# Nanobody recognition of a Rieske protein

The target was a Rieske (2Fe-2S) protein from Cellvibrionaceae, or possibly one domain of it.

Target sequence: MFHPLEKLHLLHEGYKRAFKVGHLHLLLIQSEGRTFLIENRCPHMDSPLGNGSVRQDIIRCPKHGIEFNLLTGKGSAPGCLAPLKIFTPAYEGNLIGIVL

Starting nanobody, numbered sequentially along the chain: DVQLVESGGGLVQAGGSLRLSCAASGFTFSDYWMYWGRQAPGKGREWVSGIAPSGNTTAYASSVKGRFTISRDNAKNTLYLQMNNLKPEDTALYYCVKPKHPDSVFFDPEGRYSYWGQGTQVTVSS

The predicted pose of the binder on its target:
Amino acid sequence: MFHPLEKLHLLHEGYKRAFKVGHLHLLLIQSEGRTFLIENRCPHMDSPLGNGSVRQDIIRCPKHGIEFNLLTGKGSAPGCLAPLKIFTPAYEGNLIGIVL
Amino acid sequence: DVQLVESGGGLVQAGGSLRLSCAASGFTFSDYWMYWGRQAPGKGREWVSGIAPSGNTTAYASSVKGRFTISRDNAKNTLYLQMNNLKPEDTALYYCVKPKHPDSVFFDPEGRYSYWGQGTQVTVSS
């Protein structure tokens, strides 16, 4: 089932907004010509990522400064951290969203 | 080199129709979202319509929904805009727009993360 998040023409460079769809916490990001949809939860301590800084393909968790690659979900910390969950956006009409 | 060449603009009376074409080259056309943008005199660039790589999903600005139809022919590397029931406020320079990245749905009016053609002029008289 398609769950809308935002209108396509409202995505602008620097867009970052949190959404909740059922139990799923999402972060929709537009940065440097790319669109990302990720879980709004840092795998390290489950803190929200919404206040984290985004540069290029990297988001930095505001709690402990751990960085994650937005394309792969891979974290910068040594060891066996679970990767950041990355979602593929879905589209209907002029809306971007997610199919669950 | 990415090239986007728009054609099909012209002068038309209100209520009339035009079909715009954009010939694309220098990239794998079928991998990308494609857009039409426009710029009316004295105004900023405006998103008009977008179409997914496969052509199965289309999106429209509210000002053109129901009157304009975006389409693509991936075998011919061509993007189209069918414009019906044209109004004077549709007068603008119309641009074919390609995002720089295949994973982008961002309409970038400043052109930092997108390629824009030279545009084709559409003028609608009352």
């Amino acid at each position: 089932m398609f769950h809308p998040l935002e209108k396509l023409h409202l995505l602008h460079e620097g867009y970052k907004r949190a959404f909740k769809v059922g139990h799923l916490h999402l972060l929709l990001i537009q940065s440097e010509g790319r669109t990302f949809l990720i879980e709004n939860r840092c795998p390290h301590m489950d803190s929200p990522l919404g206040n984290g800084s985004v540069r290029q393909d990297i988001i930095r968790c505001p709690k402990h400064g751990i960085e994650f690659n937005l394309l792969t979900g891979k974290g910068s910390a040594p060891g066996c951290l679970a990767p950041l969950k990355i979602f593929t956006p879905a589209y209907e009409g002029n809306l971007i969203g997610i199919v669950l | 080199d990415v090239q986007l060449v728009e054609s099909g603009g012209g002068l038309v009376q209100a209520g009339g129709s035009l079909r715009l074409s954009c010939a694309a080259s220098g990239f794998t056309f079928s991998d990308y979202w494609m857009y039409w943008g426009r710029q009316a005199p004295g105004k900023g660039r405006e998103w008009v319509s977008g179409i997914a790589p496969s052509g199965n999903t289309t999106a429209y600005a509210s000002s053109v929904k129901g009157r304009f139809t975006i389409s693509r022919d991936n075998a011919k590397n061509t993007l189209y805009l069918q414009m019906n029931n044209l109004k004077p406020e549709d007068t603008a320079l119309y641009y074919c727009v390609k995002p720089k990245h295949p994973d982008s749905v961002f309409f970038d009016p400043e052109g930092r993360y997108s390629y824009w053609g030279q545009g084709t002029q559409v003028t609608v008289s009352s």

All structures and binding effects described here were computed, not measured.

## 1. D103N, Y113F and S114H

With D103N, Y113F and S114H in CDR3, the variant was predicted to match the starting design as a binder. Neither molecule settled into a reliable pose on the target, so there were no contacts to compare. The starting design remained the incumbent, the best so far.

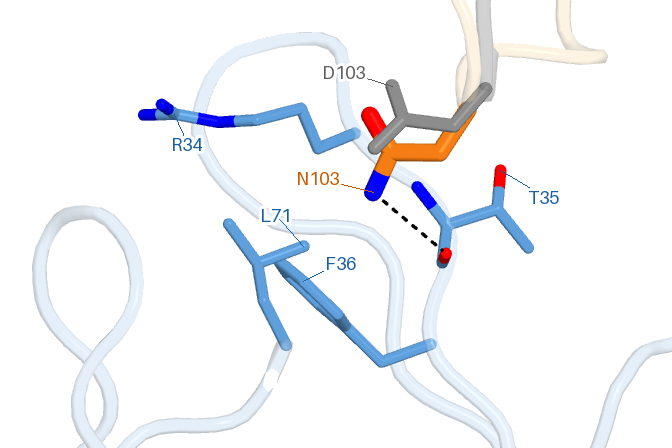
D103N near target R34, T35, F36 and L71, with the old side chain in gray, the new one in orange and target residues in blue. These views use one predicted model apiece and draw its polar contacts as dashes; the text goes by what most predictions agree on, which may be fewer bonds.

## 2. H101Y, V105P and F106Y

The variant combining H101Y, V105P and F106Y in CDR3 had a far higher predicted affinity than the incumbent. A well-defined pose emerged. Binder Y101 lay against target G33 and R34, P105 against L8, T35 and Y91, and Y106 against L11, H12, E13 and Q30.

Proline restricts the backbone and may have organized the loop, while tyrosine offers a broad face suited to mixed polar and nonpolar surfaces. The individual contributions were not separated, and all three changes were carried forward.

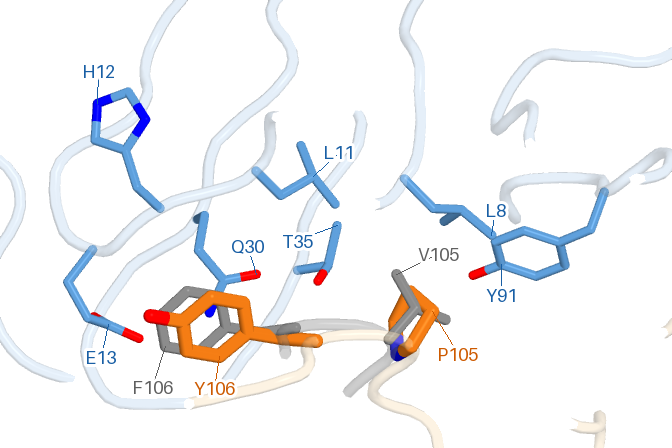
F106Y and V105P with target L8, L11, H12, E13, Q30, T35 and Y91.

## 3. T57V and A59T

Together, T57V and A59T in CDR2 pushed predicted binding upward. The partners stayed the same: binder residue 57 rested on target Y91, and residue 59 on target N94. Valine replaces threonine's hydroxyl with a methyl, plausibly suiting an aromatic neighbor, while threonine offers asparagine more surface than alanine does. Either could account for the gain, and both joined the incumbent.

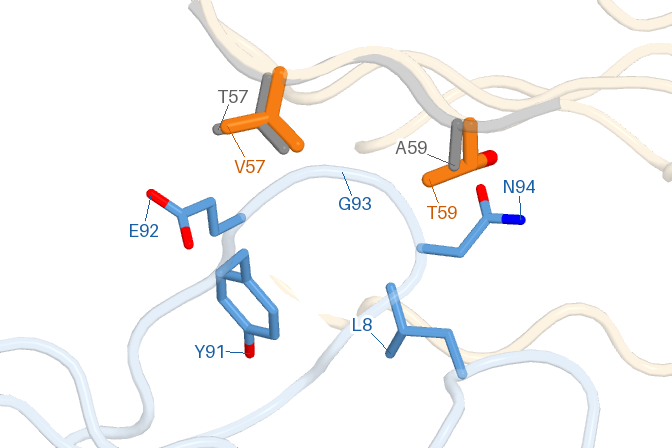
T57V and A59T with target L8, Y91, E92, G93 and N94.

## 4. R112K and Y113W

Making R112K and Y113W in CDR3 left the incumbent matched in predicted binding. Binder residue 112 had no persistent target contact as either arginine or lysine. W113 covered target E13, E32 and G33, as tyrosine had, suggesting that this patch accepted a larger aromatic ring without rewarding it. Neither change was kept.

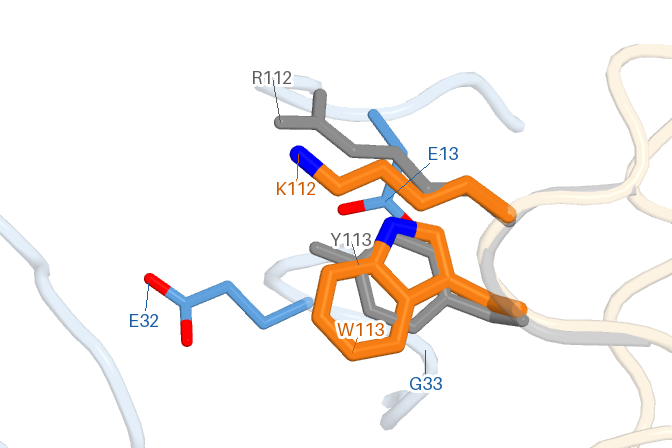
Y113W and R112K with target E13, E32 and G33.

## 5. S104G and Y106E

For the variant bearing S104G and Y106E in CDR3, computed affinity was far below the incumbent's, and no reliable pose remained. Binder S104 had hydrogen-bonded to the backbone of target G33. Y106 had supplemented its packing with a hydrogen bond to the backbone of target E13.

Glycine removed the serine hydroxyl and probably loosened the loop, while glutamate replaced a ring with a negative charge near acidic E13. Either might have been damaging, and the pair was discarded.

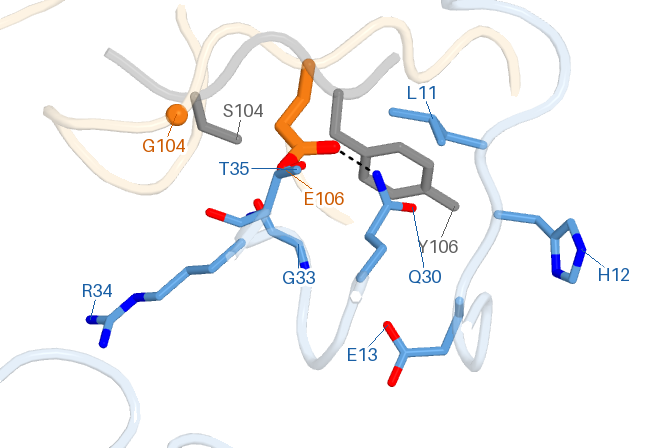
Y106E and S104G with target L11, H12, E13, Q30, G33, R34 and T35.

## 6. Y113R

On its own, Y113R in CDR3 drove predicted binding sharply downward. Tyrosine had lain across target E13, E32 and G33, whereas the arginine variant had no dependable pose. A positive charge might seem a natural partner for the glutamates, but the result suggested that a ring's packing mattered more here than charge complementarity. Y113 was retained.

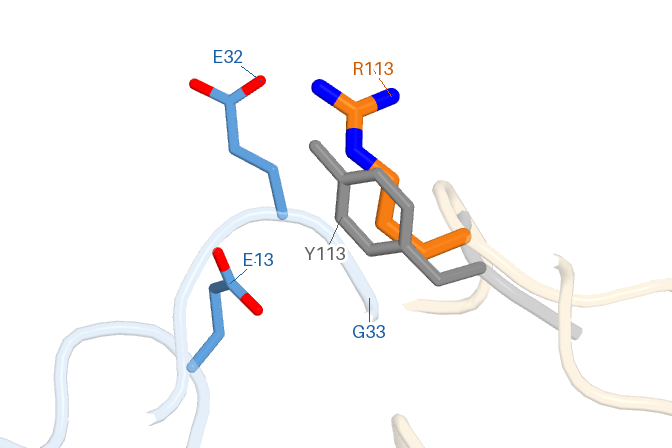
Y113R with target E13, E32 and G33.

## 7. S104R and Y106V

Introducing S104R and Y106V into CDR3 left the incumbent as much the better predicted binder. The model could no longer place the nanobody with confidence. Arginine was probably too bulky for the spot where serine had bonded to the target's G33 backbone, and valine too short to span target L11, H12, E13 and Q30. The two effects could not be distinguished, and neither change was kept.

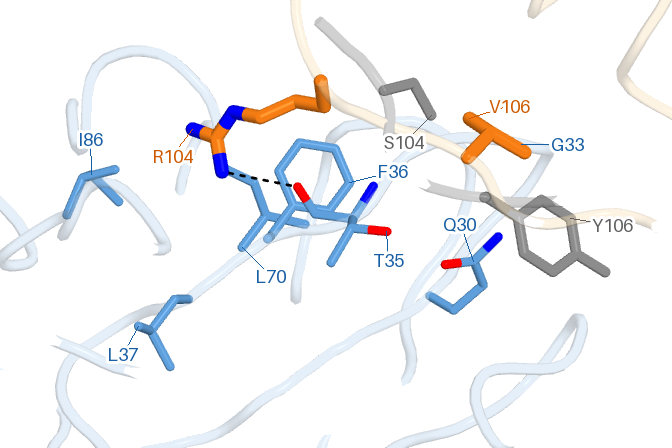
Y106V and S104R with target Q30, G33, T35, F36, L37, L70 and I86.

## 8. D103N

The variant with D103N alone in CDR3 had a higher predicted affinity than the incumbent. Binder residue 103 only grazed target Y91, before and after, so the contacts did not explain the gain. Removing a negative charge may have helped near a target surface with several glutamates.

The change was carried forward. It had brought no evident benefit within variant 1, which lacked a defined pose, a reminder that a change can depend on its background.

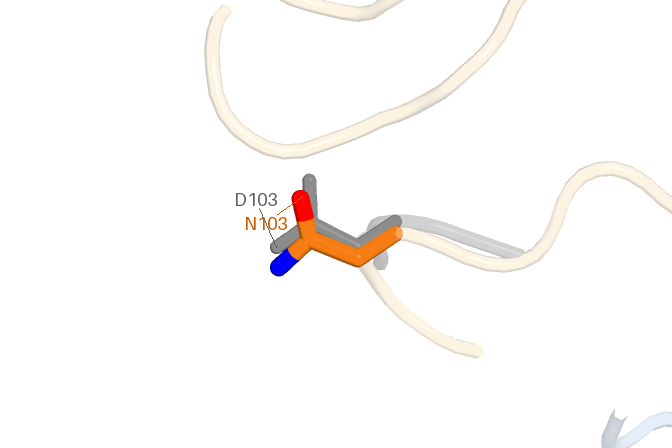
D103N, with no target residue near enough to be drawn.

## 9. V57T, P105V and Y113F

Combining V57T in CDR2 with P105V and Y113F in CDR3 pushed predicted binding steeply downward. All three positions kept their packing partners. The backbones of binder V105 and N103 even gained hydrogen bonds to target T35, and N103 now touched target R34. However, binder Y106 lost its bond to the target's E13 backbone.

Without proline, the loop may have shifted into a less favorable arrangement, although the other changes could have contributed. The incumbent stood despite the variant's new hydrogen bonds.

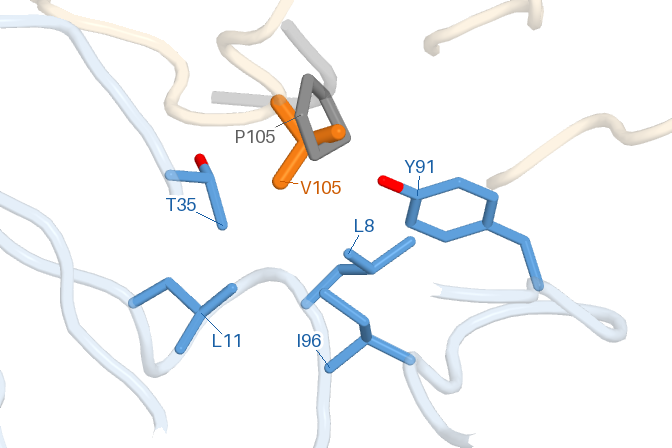
P105V with target L8, L11, T35, Y91 and I96.

## 10. S54N and Y106F

With S54N in CDR2 and Y106F in CDR3, the variant was expected to bind about as well as the incumbent. Binder residue 54 made no lasting target contact in either form. F106 gave up the bond to the target's E13 backbone but still covered L11, H12, E13 and Q30, and also reached G33. The ring therefore appeared more important than its hydroxyl. Neither change was adopted.

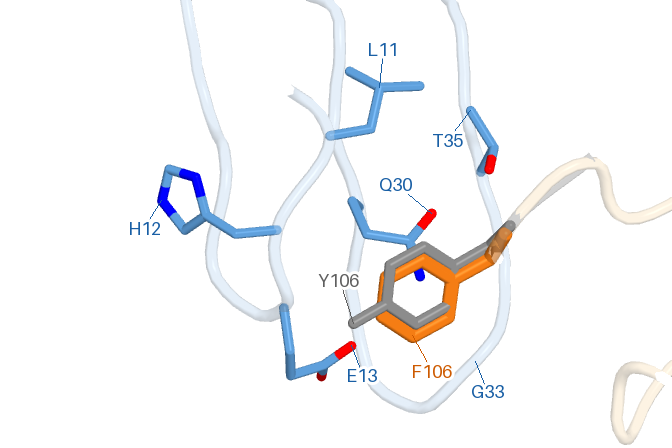
Y106F with target L11, H12, E13, Q30, G33 and T35.

## 11. V57I, Y101R and Y113D

The variant carrying V57I in CDR2 and Y101R and Y113D in CDR3 had far lower predicted affinity than the incumbent. It lacked a credible pose. Arginine replaced a ring that had rested beside target R34, and aspartate replaced one beside target E13 and E32, so both risked repulsion between like charges. The effect of the slightly larger isoleucine near target Y91 could not be separated out. All three were rejected.

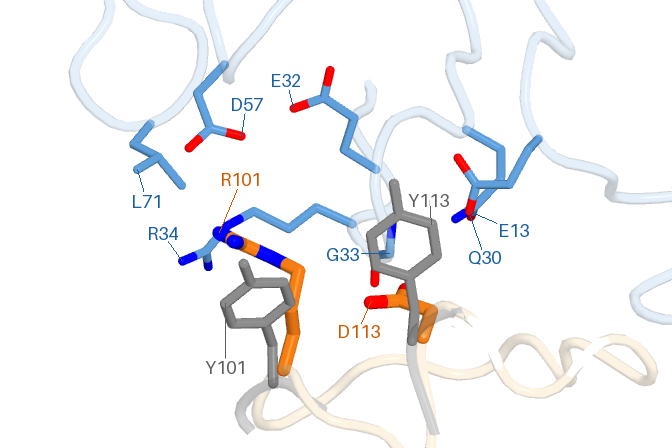
Y101R and Y113D laid onto the incumbent's pose, with target E13, Q30, E32, G33, R34, D57 and L71.

## 12. V57A, P105G and Y106F

Taken together, V57A in CDR2 and P105G and Y106F in CDR3 sent computed binding far downward. Binder G105 formed a backbone hydrogen bond to target T35 but lost proline's packing on L8, T35 and Y91. F106 kept its packing without the bond to target E13.

The CDR2 region also rearranged. Binder A57 touched target E92 as well as Y91, while N56 and T58 bonded to the backbone of target Y91 and G93, respectively. Binder T59 moved from target N94 to L8, and Y60 lost its bond to N94. Since Y106F had been tolerated in variant 10, the smaller residues at 105 and 57 were the likelier causes. The incumbent was unchanged.

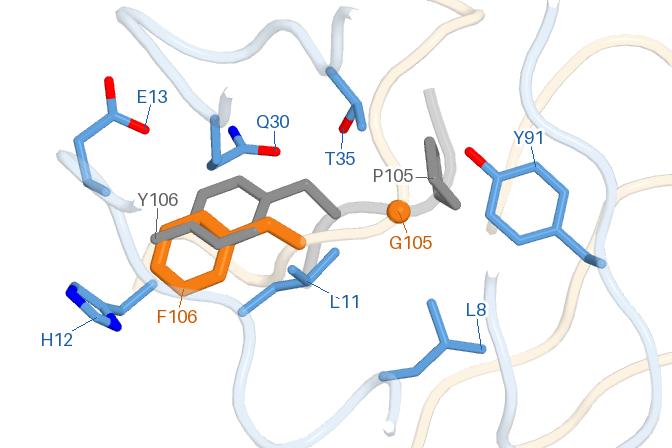
Y106F and P105G with target L8, L11, H12, E13, Q30, T35 and Y91.

## 13. S104A

Making only S104A in CDR3 left the incumbent as by far the better binder in the prediction. The variant had no reliable pose. Alanine differs from serine only in lacking the hydroxyl, so the bond to the target's G33 backbone was probably a key anchor. Its loss could also have sufficed to undermine variants 5 and 7. S104 was retained.

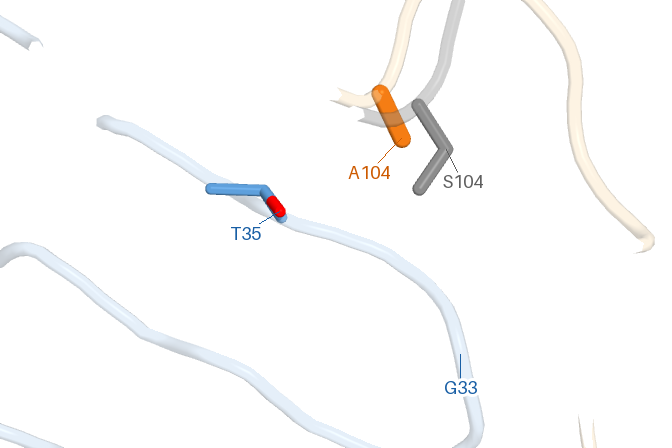
S104A laid onto the incumbent's pose, with target G33 and T35.

## 14. Y113H

The Y113H variant, altered in CDR3, had lower predicted affinity than the incumbent. Histidine still lay against target E13, E32 and G33, preserving the pose that arginine had lost. Its smaller, more polar ring presumably covered this patch less effectively than tyrosine or tryptophan. The change was not kept.

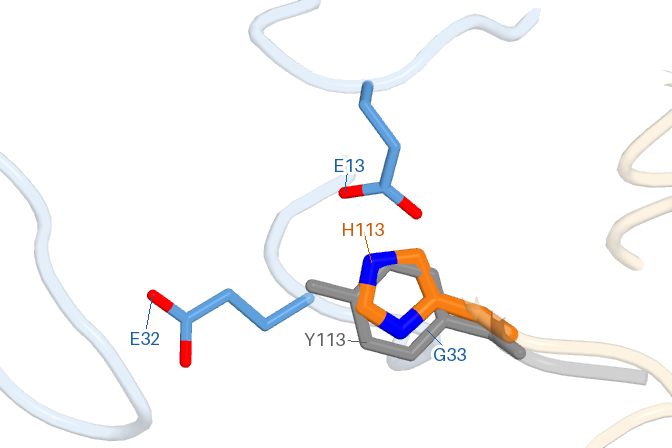
Y113H with target E13, E32 and G33.

## 15. Y106Q and Y113V

Pairing Y106Q with Y113V in CDR3 pushed predicted binding strongly downward. The nanobody adopted a different pose, with both residues leaving the region around target E13 for L8 and Y91. Binder Q106 also hydrogen-bonded to target T35 and Y91. Removing both rings apparently left too little to hold the original arrangement, and the new contacts did not compensate. The incumbent stood.

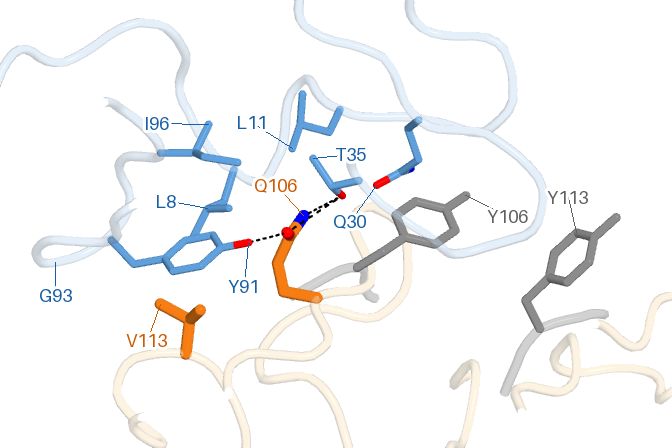
Y106Q and Y113V with target L8, L11, Q30, T35, Y91, G93 and I96.

## 16. Y101H, N103Q and Y106W

With Y101H, N103Q and Y106W in CDR3, the variant was predicted to rival the incumbent. Binder H101 still lay against target G33 and R34, adding hydrogen bonds to R34 and the E32 backbone. Q103, like asparagine, only brushed target Y91. W106 kept tyrosine's packing partners, reached target G33, and bonded to the backbone of L11 instead of E13. Rings thus seemed exchangeable at 101 and 106, though gains and losses might have canceled. None of the changes was adopted.

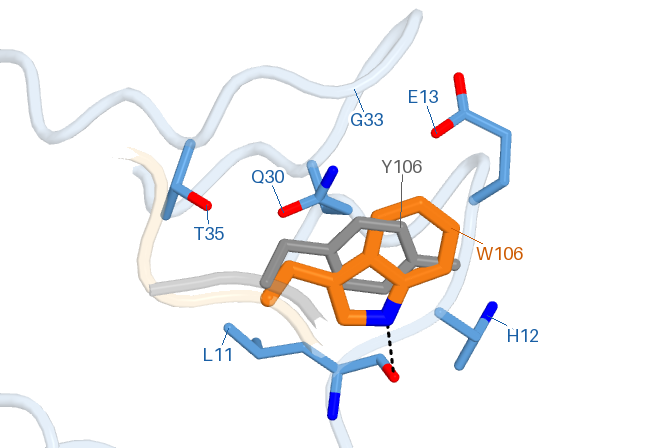
Y106W with target L11, H12, E13, Q30, G33 and T35.

## What the predictions favored

The best design was variant 8, carrying T57V, A59T, H101Y, D103N, V105P and F106Y. It had a confidently modelled interface and was predicted to bind far better than the starting nanobody.

Final sequence: DVQLVESGGGLVQAGGSLRLSCAASGFTFSDYWMYWGRQAPGKGREWVSGIAPSGNVTTYASSVKGRFTISRDNAKNTLYLQMNNLKPEDTALYYCVKPKYPNSPYFDPEGRYSYWGQGTQVTVSS

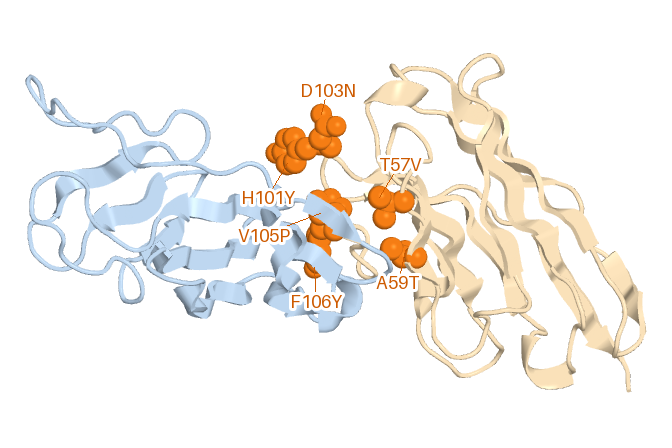
The final complex, with the target in pale blue, the binder in pale orange and side chains that differ from the start as orange spheres.

The predictions favored an interface centered on CDR3. The clearest requirements were serine at binder position 104, bonding to the target's G33 backbone, and a large aromatic residue at 113, covering E13, E32 and G33. Position 106 appeared to need a ring across target L11, H12, E13 and Q30, and tyrosine, phenylalanine and tryptophan all occurred in comparably good variants. Proline at 105, against target L8, T35 and Y91, was also favored, though never tested alone. Tyrosine or histidine served at 101, and neutral asparagine was preferred to aspartate at 103.

Outside CDR3, the favored pairing was binder V57 on target Y91 with T59 on N94. Unchanged binder residues completed the interface: W33 in CDR1 against target L8 and Y91, framework W47 against H9, and the backbone of framework Y60 bonded to N94.

The predictions argued against removing the serine hydroxyl at 104, replacing the proline at 105, or exchanging the interface rings for charged or small side chains, even where a charge looked complementary. Extra hydrogen bonds did not make up for disturbing this core.